Scientist: The target is a YdhG-like domain-containing protein from Sorangium: MSEDPAVAALLSEYPPAAQQLTLRVRKLLLRIIPDVHEHVFPGWRIISFRMGDAQKHQICWLAPQRFGVNLGFEHGAELPDPGGLLTGDAKRARNVHIRSAKDVDVAKIAALVAAAVELRRDR

The starting design is a nanobody, numbered sequentially rather than by an antibody scheme: QVQLVESGGGLVQPGGSLRLSCAASGFAFDDEDIELIGWFRQAPGQGLEAVAAISDAFGRIYYADSVKGRFTISRDNSKNTLYLQMNSLRAEDTAVYYCAASEGPVDPYDPDWDYWGQGTLVTVSS

Backbone model:
């Protein structure tokens, strides 16, 4: 997993702190998403995570930044967000801004991901 | 019944500007099933090149390195229209420009998109 050439190539373009945060959240996502499949889109500069083989079952993505990583949800506007993590004003997509290790709130992130998994099963 | 129709092509001098439009029918550009919308171009004797794209799936915009800073992709959902503003045009921008849309997420430079217009010719020449 950490040795995926496509992930390594994408992350190599970012500072070490951003790489480490991205890898930390990536490890969490690979652990908590059922039947997870990871795919790097180099042109969009993201790592996509989906449940199962269908492309319509994308759960979330990681977008490395200069000073952190964004965790994105395609239908984030529809997710319950009691922890107040989601940001953005796009029609559907929302992001969690992760800028340091303290922003990696495992319980709150796992709750969002679980909600996203349930939203995909309903659609 | 999905249809994309480009307009706004023509002859322009180097350094000039042109705005392309793409009107969609049979679907809305902001439809939740449409993940990607964008512009490709094909110069004479060349393959397709992705120029600019919007991903609603990832909330991101892509520009080819050759057009960054000169071209701007935008849309007006109330008119169901996609635009490409092309400034500081160069001879190498001469191409047929295609509007495209895709239901599934692919990389912007991957030509495996679902819906294509018939193209509009842009010629940059003295």
């Amino acid at each position: 997993m950490s040795e995926d050439p496509a992930v390594a190539a994408l992350l190599s373009e970012y500072p070490p702190a951003a790489q480490q945060l991205t890898l930390r959240v990536r490890k969490l996502l690979l652990r908590i998403i059922p039947d997870v499949h990871e795919h790097v889109f180099p042109g969009w500069r993201i790592i996509s995570f989906r449940m199962g083989d269908a492309q319509k079952h994308q759960i979330c993505w990681l977008a490395p930044q200069r000073f952190g990583v964004n965790l994105g949800f395609e239908h984030g506007a529809e997710l319950p967000d009691p922890g107040g993590l989601l940001t953005g004003d796009a029609k559907r997509a929302r992001n969690v801004h992760i800028r340091s290790a303290k922003d990696v709130d495992v319980a709150k992130i796992a709750a969002l991901v679980a909600a996203a998994v349930e939203l995909r099963r309903d659609r | 019944q999905v249809q994309l129709v480009e307009s706004g092509g023509g002859l322009v001098q180097p350094g000039g500007s042109l705005r392309l439009s793409c009107a969609a029918s049979g679907f809305a550009f902001d439809d939740e099933d449409i993940e990607l919308i964008g512009w490709f171009r094909q110069a004479p004797g060349q393959g397709l090149e992705a120029v600019a794209a919007i991903s609603d799936a990832f909330g991101r915009i892509y520009y080819a390195d050759s057009v960054k800073g000169r071209f701007t992709i935008s849309r007006d959902n109330s008119k169901n229209t996609l635009y490409l503003q092309m400034n500081s045009l160069r001879a190498e921008d001469t191409a047929v420009y295609y509007c495209a849309a895709s239901e599934g997420p692919v990389d912007p430079y991957d030509p495996d998109w679902d819906y294509w217009g018939q193209g509009t010719l842009v010629t940059v020449s003295s």

How does it sit?

Colleague: The structures and binding effects are all computed, not measured. The binder's Leu36, Ala53, Ser55, Arg60, Tyr62 and Pro108 gather around target Trp44. Binder Phe58 lies against target Phe41, Trp44, Ile46, Gln58 and Trp61, while CDR3 hydrogen-bonds to target Gly43 and Trp44. In CDR1, Asp30 and Glu32 form salt bridges with target Lys91 and Arg123, and Glu35 sits near target Glu74.

Scientist: How does binding shift, if at all, with D31W+E32Y+A53M+F58V?

Colleague: It shifts far downward in the prediction, and no reliable pose emerges. Tyrosine cannot keep binder Glu32's salt bridge, and valine offers much less surface than binder Phe58. Either could matter, but the mutations aren't separated.

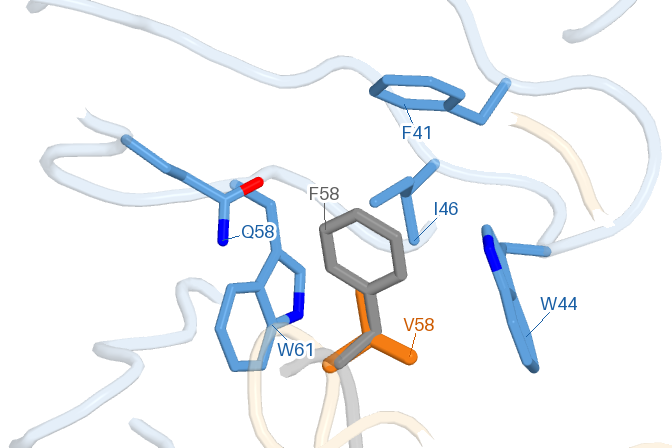
F58V beside target Phe41, Trp44, Ile46 and Trp61, with the old side chain gray, the new one orange and target residues blue. Dashes in these pictures mark polar contacts in a single prediction; a bond that most other predictions lack is treated as absent in the text.

Scientist: Should I expect S55H+V106R to boost binding?

Colleague: Yes, a boost is predicted, making this the running best. Binder His55 touches target Trp44 as serine did, and Arg106 keeps valine's backbone hydrogen bond to it. Binder Ala57 gains contact with target Trp61 and Glu74, while binder Arg60 leaves target Ile46. That resettling may help, though neither mutation can claim it alone.

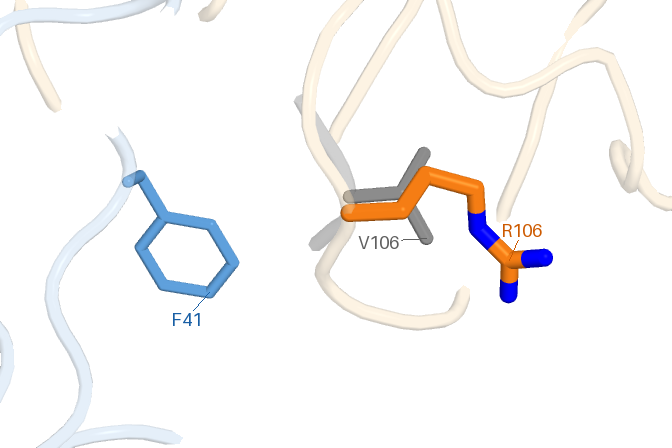
V106R with target Phe41.

Scientist: Does E35K+G59A weaken or strengthen binding?

Colleague: It greatly weakens predicted binding, leaving the binder's placement uncertain. Binder Glu35 was near a like charge, target Glu74, so lysine looks suitable, and binder Gly59 had no steady contact. The contacts don't explain this result.

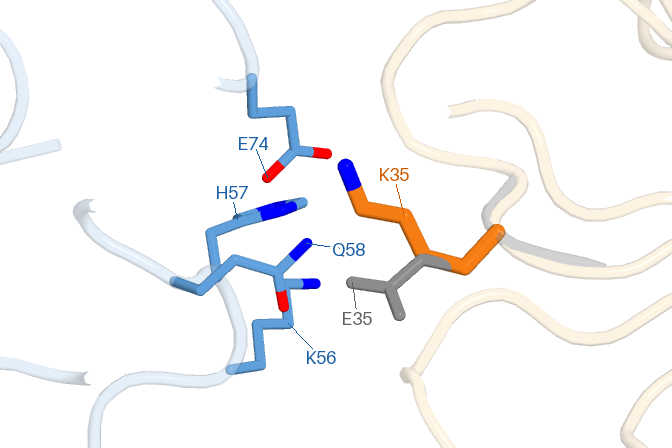
E35K laid onto the earlier design's pose, with target Lys56, His57, Gln58 and Glu74.

Scientist: How does A53V+E103Y+R106L+Y109T look for binding?

Colleague: Poor; modelled binding deteriorates. Binder Glu103 loses a salt bridge to target Lys56, and Thr109 lacks tyrosine's contact with target Gly43. Binder positions 53 and 106 still engage target Trp44, so those losses are plausible causes.

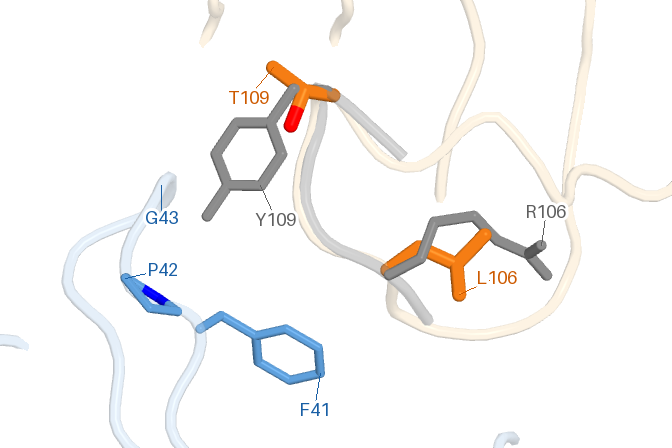
R106L and Y109T with target Phe41, Pro42 and Gly43.

Scientist: Would H55W+Y109N help or hurt the interaction?

Colleague: Hurt, by prediction. Binder Trp55 reaches beyond target Trp44 to Phe41, Ile46 and Gln58, but may crowd its neighbours: binder Phe58 leaves target Phe41, and binder Ala57 leaves target Trp61. Binder Asn109 also gives up the contact with target Gly43.

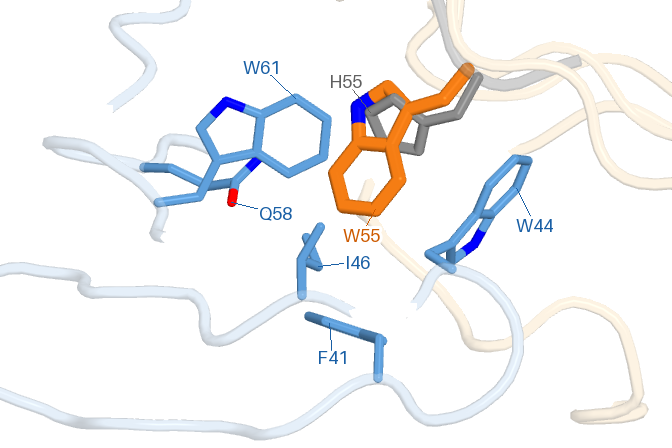
H55W with target Phe41, Trp44, Ile46, Gln58 and Trp61.

Scientist: Can you tell me how binding shifts with E32L+P108F?

Colleague: Sharply downward, as computed, with no dependable pose. In the running best, Glu32 rests against target His75 and Arg92, and Pro108 against target Gly43 and Trp44. Leucine may suit that polar patch poorly, or phenylalanine may be too bulky for the loop.

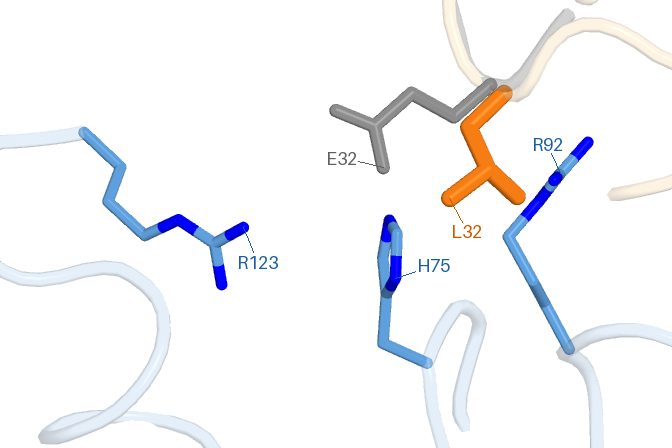
E32L laid onto the earlier design's pose, with target His75, Arg92 and Arg123.

Scientist: Should I expect a boost from E32P+P108L?

Colleague: No, expect a steep decline, again without a settled pose. The same binder positions change, which suggests that Glu32, Pro108 or both matter, without telling us which.

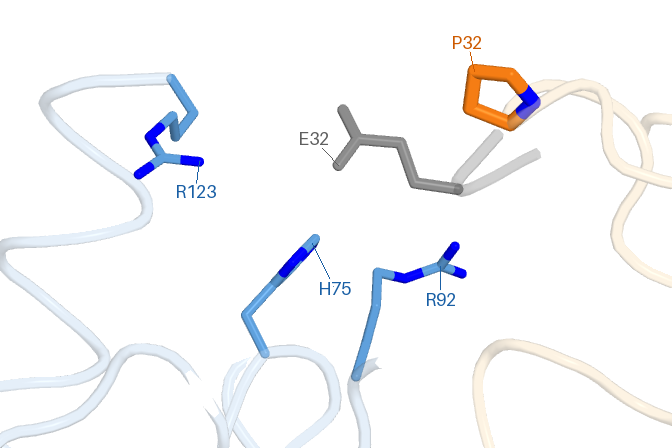
E32P with target His75, Arg92 and Arg123.

Scientist: Does E35K+G59D+G104E+P105L weaken or strengthen binding?

Colleague: It strengthens predicted binding and becomes the running best. Binder Lys35 turns a like-charge encounter with target Glu74 into a salt bridge. Binder Leu105 keeps proline's contact with target Phe41, Glu104 grazes target Gln55, and Asp59 has no steady partner. Elsewhere, binder Asp56 pairs with target Arg92, and binder Arg60 trades packing against target Trp44 for contacts with Arg45 and Ala63. The charge reversal is an appealing explanation, but E35K fared badly alongside G59A, so context seems to matter.

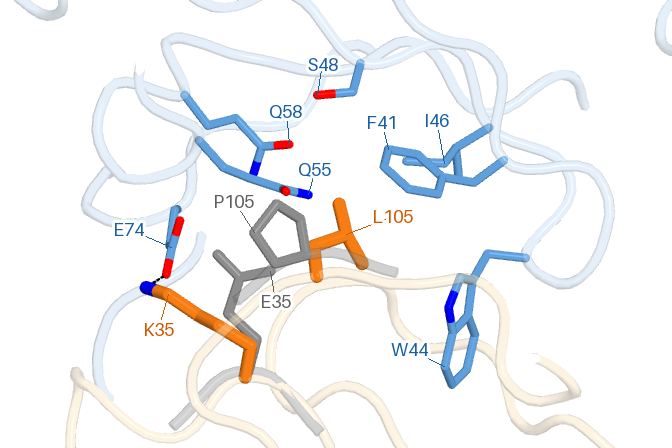
P105L and E35K with target residues including Phe41, Gln55, Gln58 and Glu74.

Scientist: How does L36W look?

Colleague: Poor; computed binding falls. Both side chains touch target Trp44, but binder Asp56 loses target Arg92 and binder Arg60 loses target Ala63. The large ring probably nudges CDR2 out of position.

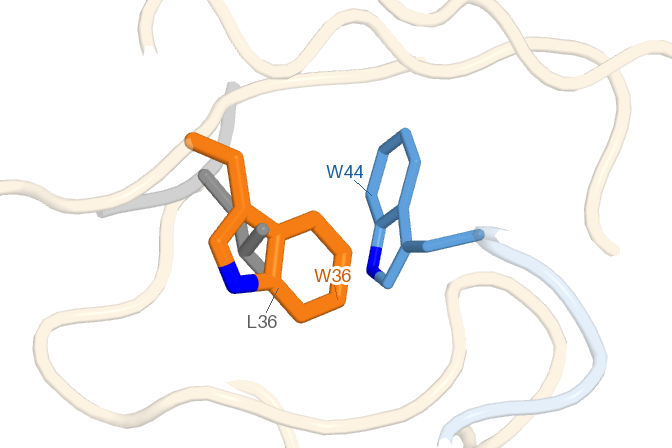
L36W with target Trp44.

Scientist: Would I54L+L105F help or hurt?

Colleague: It is predicted to hurt. Binder position 54 still only brushes target Trp44, and 105 still meets target Phe41. The contacts offer no clear reason.

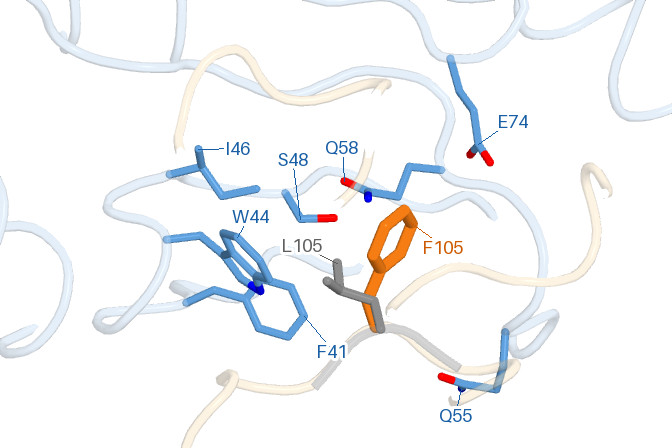
L105F with target residues including Phe41, Trp44, Ile46 and Gln58.

Scientist: Which way does binding shift with D31G+A53V+A57V+L105V?

Colleague: Far downward, in the model. The mutated positions keep their partners, and binder Val57 adds target Glu74. However, binder Asp56 loses its salt bridge to target Arg92, and binder Arg60 moves from target Ala63 to Trp44. The branched valines or more flexible glycine may alter how the loops sit.

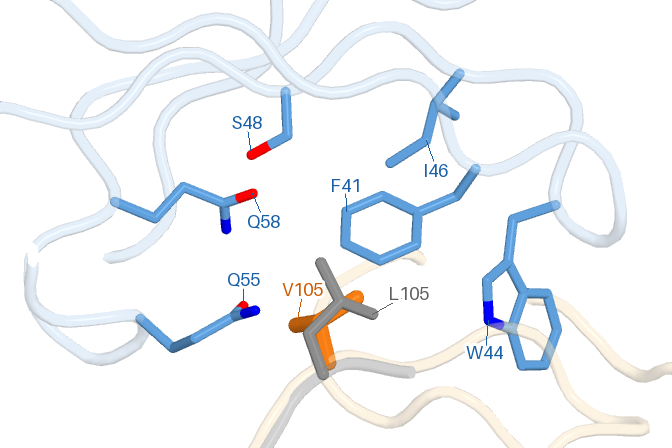
L105V with target residues including Phe41, Ser48, Gln55 and Gln58.

Scientist: Should I expect H55S to boost binding?

Colleague: Yes, a boost is predicted, so the starting serine returns in the new running best. It touches target Trp44 as histidine did. Binder Phe58 regains target Phe41, and binder Ala57 swaps contact with target Trp61 for a backbone hydrogen bond to target Gln58, although binder Arg60 loses its bond to target Arg45. A small side chain here seems to give its neighbours room.

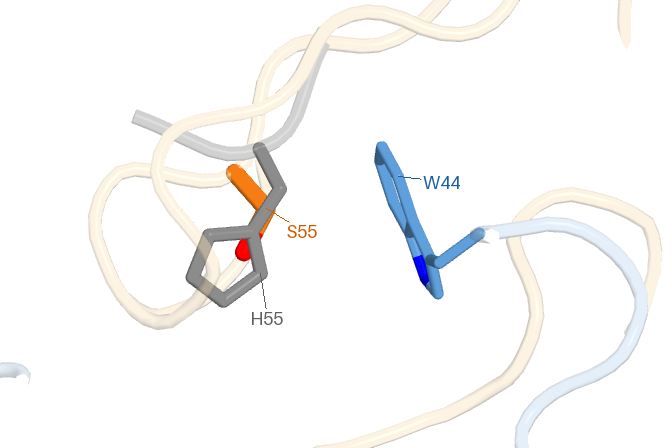
H55S with target Trp44.

Scientist: Does L105P weaken or strengthen binding?

Colleague: It weakens modelled binding. Binder Leu105 lies against target Phe41 and Gln58, whereas proline meets Gln55 instead, and binder Ala57 loses target Glu74. Leucine's reach and shape appear to suit this partly hydrophobic patch.

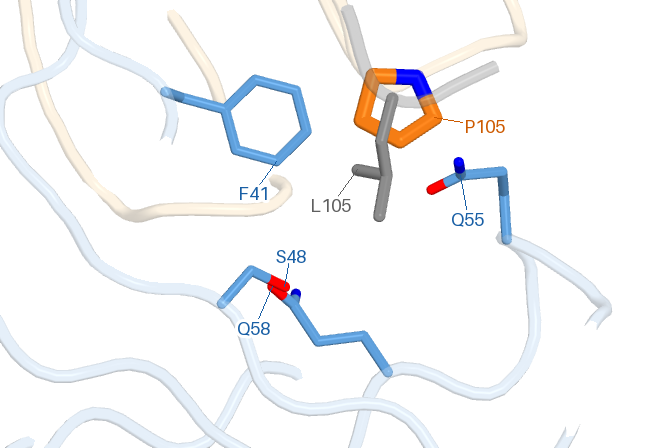
L105P with target Phe41, Ser48, Gln55 and Gln58.

Scientist: How does A57V+D59N+P108E+Y109F look for binding?

Colleague: Very poor; predicted binding drops steeply. In the running best, Asp59 now rests on target Trp61 and Ala93 and hydrogen-bonds to Asn95, while asparagine only skims that area. Binder positions 57 and 109 lose their hydrogen bonds to target Gln58 and Gly43. Binder Glu108 gains one to target Trp44's backbone, apparently too little to compensate.

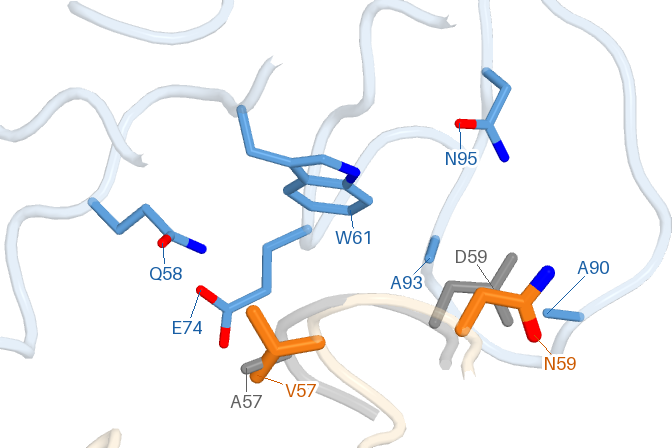
A57V and D59N with target Gln58, Trp61, Glu74, Ala90, Ala93 and Asn95.

Scientist: Would A53Y+E104S help or hurt the interaction?

Colleague: Hurt, as modelled. Binder position 53 stays against target Trp44, and 104 stays marginal. But binder Arg60 and Tyr109 lose their hydrogen bonds to the target's backbone, and binder Phe58 leaves target Trp61. Tyrosine's bulk may be wedging the surfaces apart.

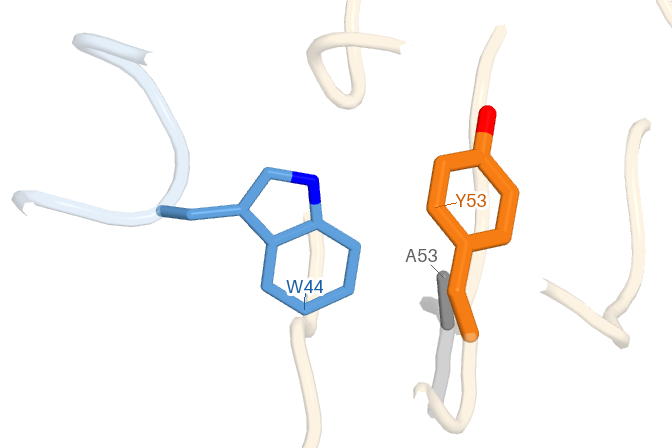
A53Y with target Trp44.

Scientist: How does binding shift, if at all, with D107P?

Colleague: The predicted shift is downward. Proline keeps binder Asp107's contact with target Phe41 but loses the hydrogen bond to target Gly43's backbone, and binder Tyr109 loses its bond there too. Proline has neither a backbone NH nor a polar side chain, which probably disrupts this network.

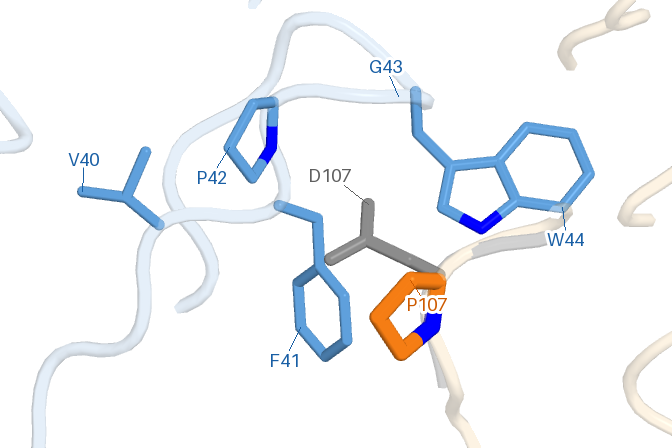
D107P with target Val40, Phe41, Pro42, Gly43 and Trp44.

Scientist: Should I expect E32D+D59F+D107R+P108K to boost binding?

Colleague: No, expect a large decline, with no trustworthy pose. These mutations alter the binder's partners for target Arg123, Asn95 and Gly43 all at once, and put adjacent positive charges in CDR3. No single cause can be picked out.

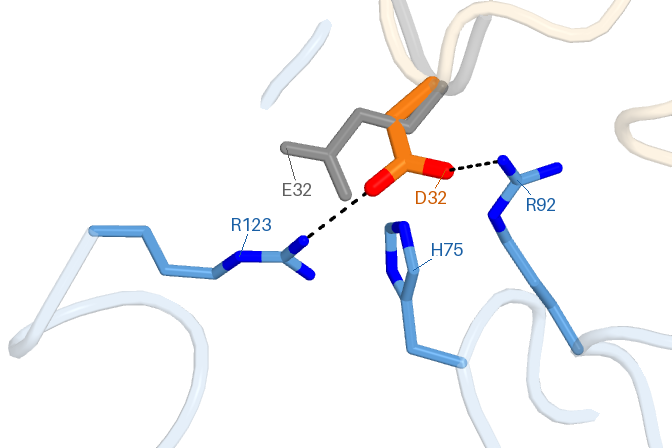
E32D with target His75, Arg92 and Arg123.

Scientist: Does F58D+E104D weaken or strengthen binding?

Colleague: It weakens predicted binding severely. Binder Phe58 spans target Phe41, Trp44, Ile46, Gln58 and Trp61, while aspartate retains only Trp61. Binder position 104 loses just a glancing contact with target Gln55. Putting a small charged group on a largely hydrophobic surface is the likelier cause, though it isn't isolated.

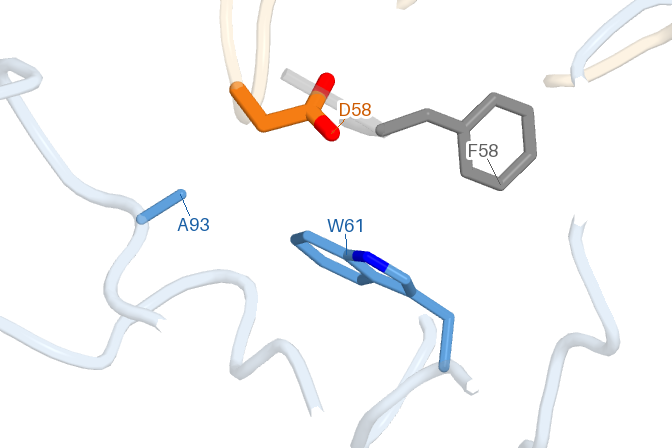
F58D with target Trp61 and Ala93, the old binder laid onto the new pose.

Scientist: Which design ranks best overall?

Colleague: The H55S variant, predicted to bind far better than the start, with a confidently modelled interface. Relative to the start, it carries E35K+G59D+G104E+P105L+V106R.

Its sequence is: QVQLVESGGGLVQPGGSLRLSCAASGFAFDDEDIKLIGWFRQAPGQGLEAVAAISDAFDRIYYADSVKGRFTISRDNSKNTLYLQMNSLRAEDTAVYYCAASEELRDPYDPDWDYWGQGTLVTVSS

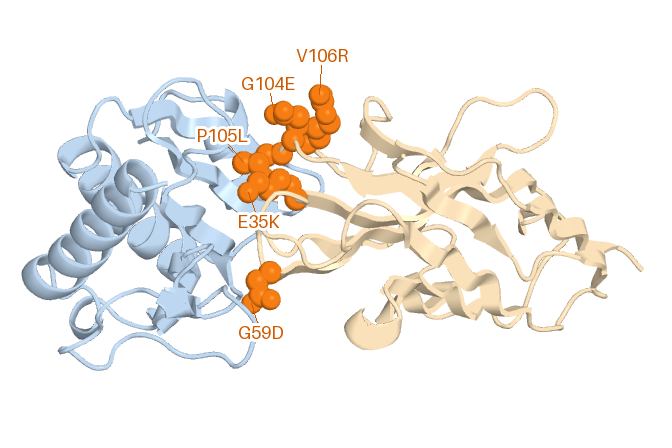
The whole final complex, with the target pale blue, the binder pale orange and side chains that differ from the start as orange spheres.

Scientist: What does this target want from a binder?

Colleague: The predictions favor a close, uncrowded fit around target Trp44: binder Leu36, small side chains at 53 and 55, and Arg60, Tyr62 and Pro108 alongside. They favor aromatic Phe58 and aliphatic Leu105 on the binder to cover the patch around target Phe41. Hydrogen bonds to the target's Gly43 and Trp44 loop come from binder Arg60, Asp107, Tyr109 and the backbone at 106.

Around that core, the favored design pairs binder Lys35 with target Glu74, binder Asp30 and Glu32 with target Lys91 and Arg123, and binder Asp59 with target Asn95, though no variant isolates those pairings.

Single mutations argue against tryptophan at binder position 36, histidine at 55, and proline at 105 or 107. Combined mutations suggest, less firmly, avoiding bulk at 53, losing the ring at 58, or replacing binder Glu32, Pro108 or Tyr109.